Nanobody design against a WGR domain-containing protein from Nostocales

The target sequence: MEIYLVFVDAAQNSNKFWSAKVEQENLTVEWGRVGYKSQQKVHACGNYQKAVSKFNNLVAEKKMKGYRESQA

The starting nanobody: QVQLQESGGGLVQAGGSLRLSCAASGRISSIAIMGWYRQAPGKERELVATISSSGSTKYADSVRGRFTIARDNAKNTVYLQMNSLNPEDTAVYYCNAMRRDYDTGGDDDYWGQGTQVTVSS

Co-folded model of the target and the binder:
Amino acid sequence: MEIYLVFVDAAQNSNKFWSAKVEQENLTVEWGRVGYKSQQKVHACGNYQKAVSKFNNLVAEKKMKGYRESQA
Amino acid sequence: QVQLQESGGGLVQAGGSLRLSCAASGRISSIAIMGWYRQAPGKERELVATISSSGSTKYADSVRGRFTIARDNAKNTVYLQMNSLNPEDTAVYYCNAMRRDYDTGGDDDYWGQGTQVTVSS
């Protein structure tokens, strides 16, 4: 399970991303300014179902804040 | 450099309505999105509604059709109209403003101090 989201605001020269990946019981979140060093956090969610639930909740939150999926 | 001031919380009976207000001041140009989170005791914080500067709105499924977010750009104020309230809506409601620049996992957003909404059965 993996997603890559972008928020673009040309008026503020803002081009930032947020991404997430579920591997087993872990949710890895990565974010930053596109083209620069990123930051990362690993959430040990206890099991796969909890990792997927957290993934879906965070993705929904980011989409409500104007992030959109990036087409690869 | 942005201050958010909330008002309108309180105690209401199930089926009732409340309207929350959030006035923004300071560097308004740094705000991309305004919205409302809520947090009930023992639960994780939940984003319930957002509005963009152009007036585009989004809602969590748990409140769709009952809550309406609106913006008065002249007053830099965002409102949350909450109708058909039930006890599960009891929470502290927080005004939130997302910055246009870096998102560091949400820690760099602007936050109000919260207003309690209590829905009695």

Residues are numbered sequentially along each chain, not by an antibody convention. All structures and binding effects here are computed predictions, and none has been measured.

The site spans target strands bearing F7, D9, K16 and R33 and a helix bearing E61, M64 and K65. At the start, the binder's framework and CDR2 meet the helix, with Y37, L47, T50 and K58, while its CDR3 reaches across the strands. Target K65 lies between binder Y37, N96, M98 and D109. This design is our first lead.

We begin with M98L+Y102L+D109E in CDR3, which scores far below the current lead. Binder M98 lay against target F7 and K65, Y102 against G32 and R33, and D109 formed a salt bridge with K65. The variant has no reliable placement on the target, so we cannot tell whether branching, a lost ring or a longer acid is responsible.

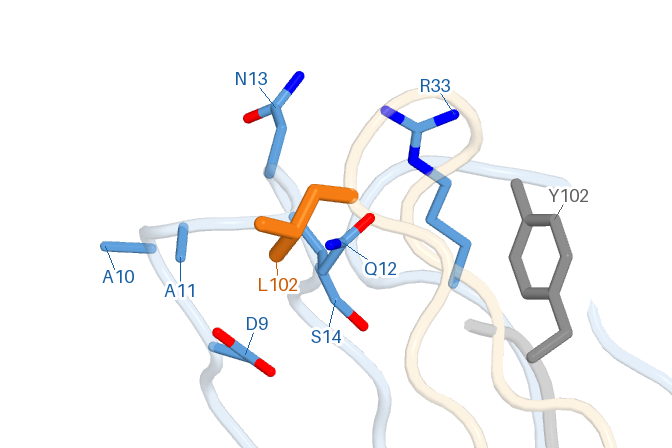
Y102L near target D9, Q12, S14 and R33, with the old side chain gray, the new one orange and target residues blue. Each close-up shows one of several predicted models, with close polar atoms joined by dashes; some don't hold up in repeat predictions, and the text doesn't count them.

Next, I33R+Y102A+D103S is predicted to destabilize the complex greatly. No dependable binding mode emerges. Binder I33, in CDR1, touched target K65, so arginine there may bring like charges together. Alanine also removes the ring that covered G32 and R33, whereas D103 had no lasting partner.

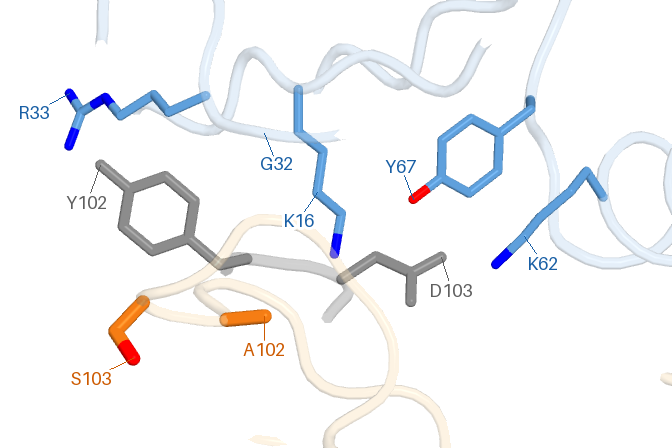
Y102A and D103S, shown with target K16, G32 and R33.

With R100S, computed binding is essentially unchanged. Binder S100 loses arginine's salt bridge to target D9 but still touches D9 and Q12 and keeps the backbone hydrogen bond to S14. Binder M98 also picks up target Y67. The salt bridge appears dispensable, but the lead keeps its arginine.

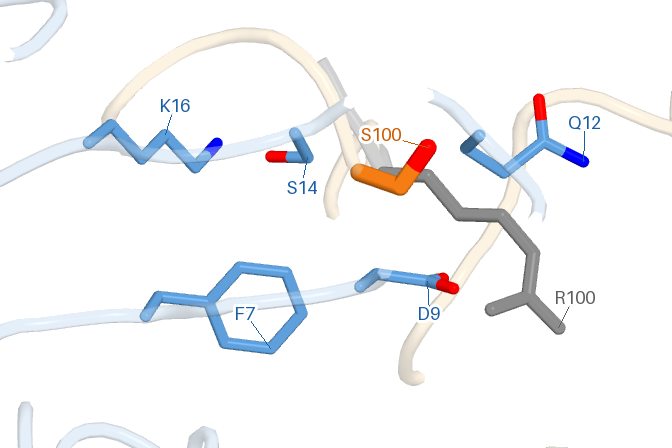
R100S beside target D9, Q12 and S14.

M98F+R100K+D103N is computed to be strongly unfavorable, and the binder's position becomes uncertain. Since position 100 tolerates serine, lysine seems a less likely cause than a rigid ring replacing flexible M98 against target F7 and K65. This step does not separate them.

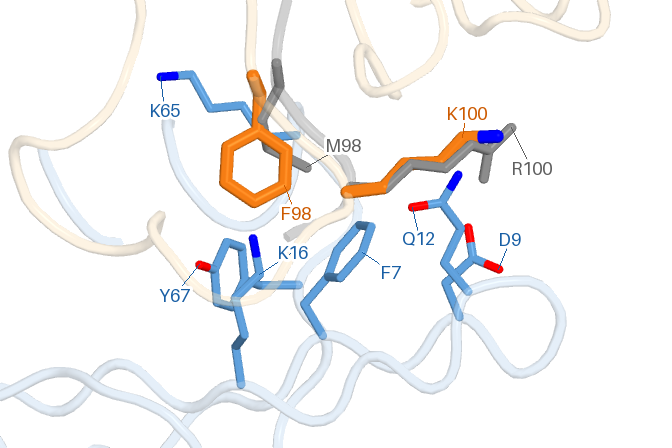
R100K and M98F among target F7, D9, Q12 and K65.

G105Y scores about level with the current lead and is not kept. Binder G105 only grazed target W31, and the tyrosine only grazes Q39. This part of CDR3 seems to have room for a ring but little for it to hold. The contact between binder M98 and target Y67 appears again, without evident benefit.

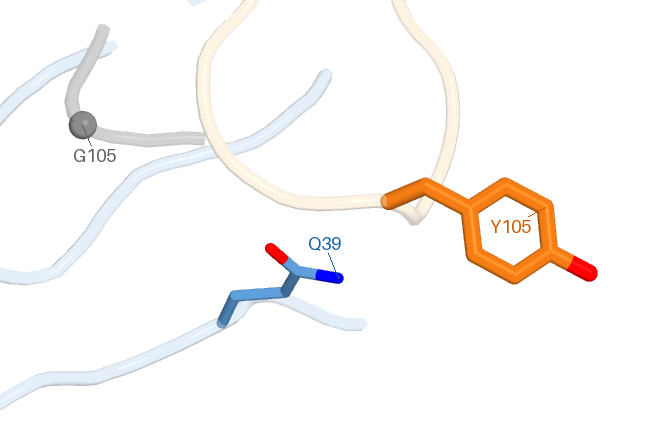
G105Y with target Q39.

Computed binding goes down with A32L+K58V+T104V. Binder A32 touched target F7 and K58 touched M64, and neither replacement holds a steady contact. The binder shifts, and V104 now makes a backbone hydrogen bond to target W18 and rests on L58. Meanwhile binder L47 leaves K65, T50 leaves M64, and R100 loses its salt bridge. The new contacts apparently fail to repay those losses.

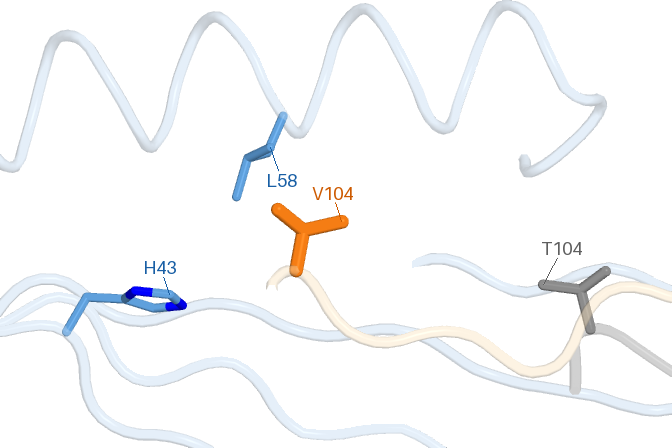
T104V with target H43 and L58.

T50V+R100W+D109R is predicted to destabilize the complex severely, leaving no trustworthy arrangement to inspect. Valine lacks the hydroxyl with which binder T50 can hydrogen bond to the backbone of target M64. Tryptophan adds bulk beside D9 and Q12, and arginine at 109 puts a positive charge where an acid paired with K65. Any of these could contribute.

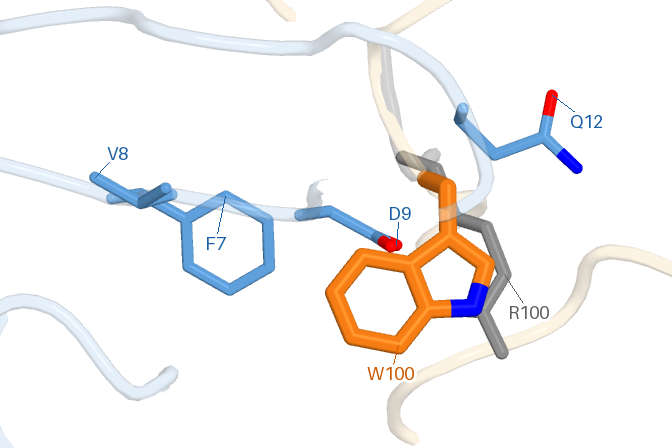
R100W near target F7, D9 and Q12.

T50Q alone scores below the current lead. Threonine both nestled against target M64 and hydrogen bonded to its backbone. Glutamine keeps no steady contact, and the binder docks differently. Polarity is evidently not enough, and this spot in CDR2 probably needs a short side chain.

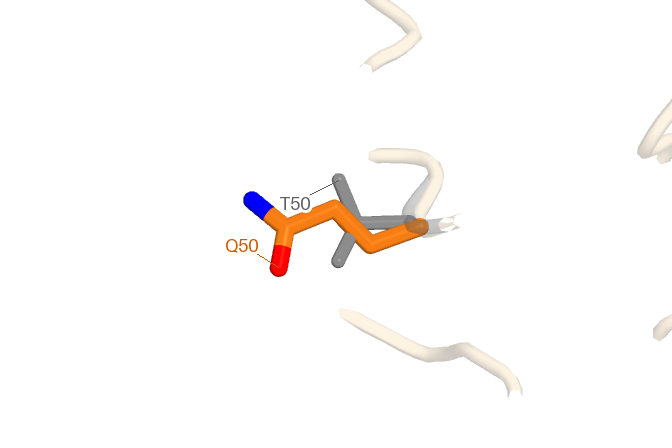
T50Q, with no target residue close enough to be drawn.

For K58L+Y59F+M98I, computed binding drops sharply and no clear docking is found. Binder K58 lay along target M64, which Y59 only brushed. Isoleucine at 98 branches close to the backbone and may fit between F7 and K65 less easily than methionine, though the CDR2 changes could matter as well.

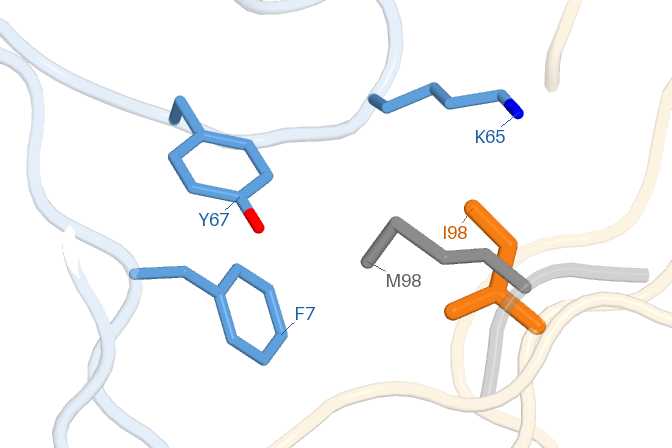
M98I with target F7, K65 and Y67.

S29W+T50H+D103L also scores far below the current lead, with an unresolved binding mode. Binder S29 only skimmed target Q12, and D103 had no regular partner. Histidine displaces the threonine at target M64, which makes it a plausible but unproven cause.

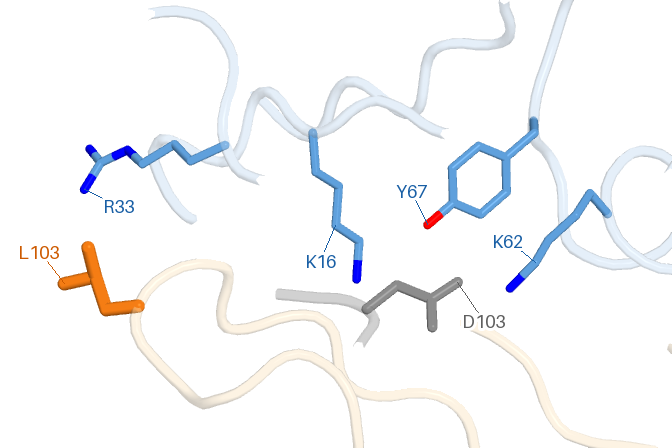
D103L with target K16, R33, K62 and Y67.

T50Q+R100I+D101H is computed to be very unfavorable, and the model cannot place the binder with confidence. T50Q already scored lower by itself. The larger drop suggests a further cost from isoleucine beside target D9 and Q12, or from histidine replacing D101, which just reached K16.

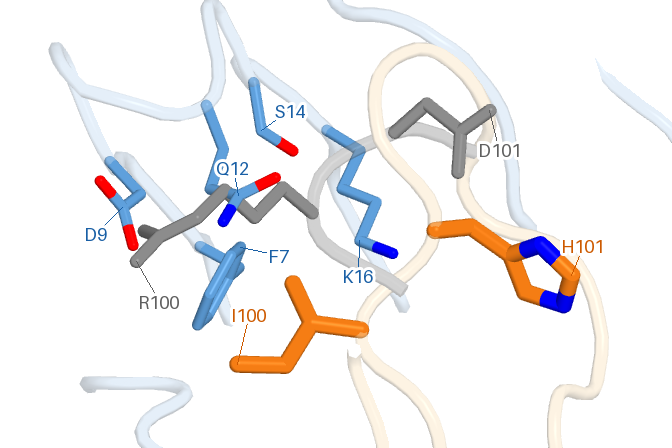
R100I and D101H near target D9, Q12, S14 and K16.

D103E leaves computed binding about where it was. Neither acid contacts the target steadily, so the extra length seems to go unused. The starting design remains the current lead.

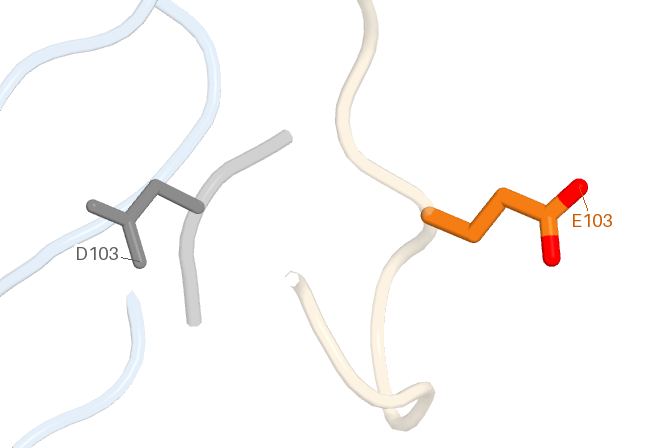
D103E, with no target residue near enough to be shown.

D101E+Y102H+G105Y is predicted to stabilize the complex and becomes the current lead. Binder H102 keeps tyrosine's contacts with target G32 and R33 and adds K16. E101 lightly touches Q12, S14 and K16, Y105 has no steady partner, and M98 again meets Y67. Because G105Y was neutral alone, we can suspect positions 101 and 102, perhaps through a closer fit of the smaller ring, but neither change is isolated.

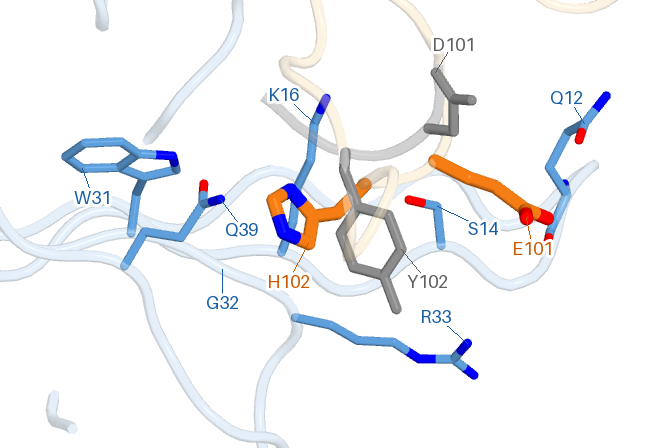
Y102H and D101E with target Q12, S14, K16, G32 and R33.

On that background, E101V scores above the current lead and is carried forward. Glutamate's glancing contacts give way to valine sitting against target Q12, and binder H102 gains a hydrogen bond to Q39. A compact, branched side chain may settle the loop better than a long charged one, helping to orient its neighbor.

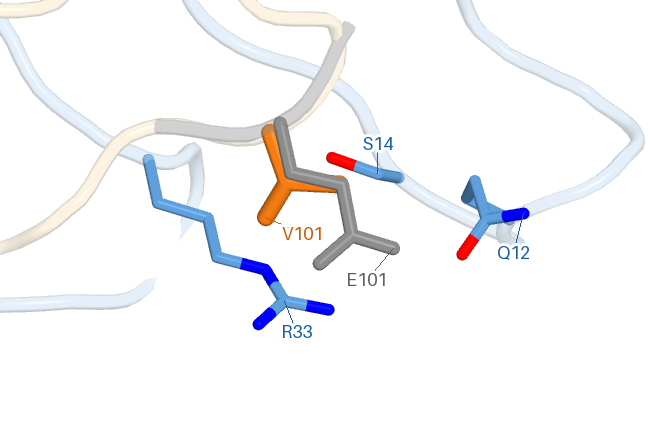
E101V beside target Q12, S14 and R33.

T50R+N96D+D108E sends computed binding far down, with no credible placement. Binder T50 held the backbone of target M64, N96 hydrogen bonded to K65, and D108 formed a salt bridge with K16. Acids facing lysines look reasonable, but their geometry changes, and arginine is much too long to mimic threonine. The individual costs remain unknown.

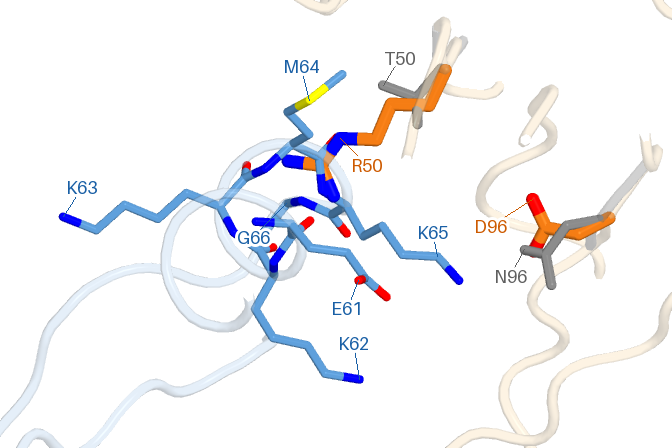
T50R and N96D near target E61, M64 and K65.

R100S, now made on the current lead, is again computed to be roughly neutral and is not kept. Serine trades the salt bridge with target D9 for a hydrogen bond, still touches D9 and Q12, and gains backbone hydrogen bonds to S14 and K16. These may offset the lost charge pair.

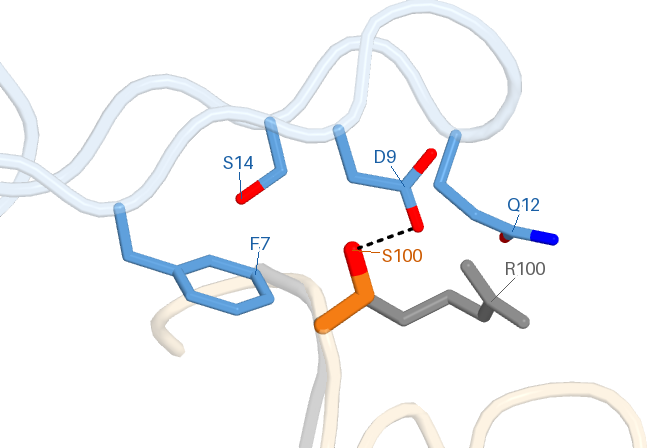
R100S with target F7, D9, Q12 and S14.

The best design overall carries D101V+Y102H+G105Y and scores far above the start, although its predicted interface is only moderately confident.

Its sequence is: QVQLQESGGGLVQAGGSLRLSCAASGRISSIAIMGWYRQAPGKERELVATISSSGSTKYADSVRGRFTIARDNAKNTVYLQMNSLNPEDTAVYYCNAMRRVHDTYGDDDYWGQGTQVTVSS

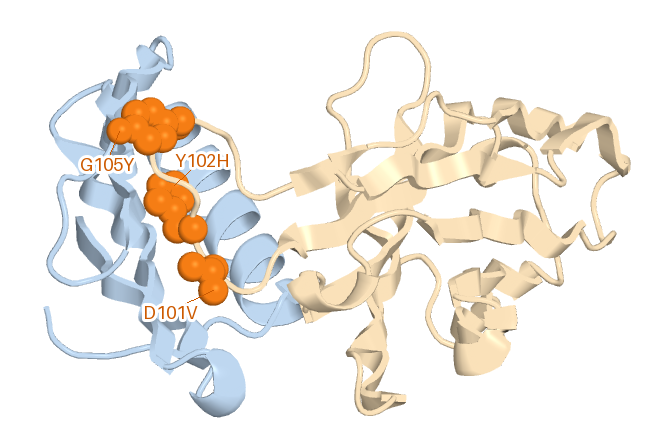
The final complex, with the target pale blue, the binder pale orange and side chains that differ from the start as orange spheres.

What does this target want from a binder? At the helix, the predictions favor short, hydroxyl-bearing T50 against target M64, flanked by binder L47 and K58. They favor keeping the surroundings of target K65: hydrogen bonds from binder Y37 and N96, the acid D109, and nonpolar I33 and M98. That methionine also reaches target F7, K16 and Y67. Acids at binder 108 and 44 pair with target K16 and K54 in the final model. Most of these positions are never varied alone, so their individual worth is uncertain.

Along the strands, the predictions favor compact valine at binder 101 against target Q12, together with histidine at 102 covering K16, G32 and R33 and hydrogen bonding to Q39. Position 100 accepts arginine or serine, and the single changes at 103 and 105 make little difference. The predictions argue against a longer side chain at 50 and, more tentatively, against replacing M98, removing the ring at 102, or bringing positive charge near target K65.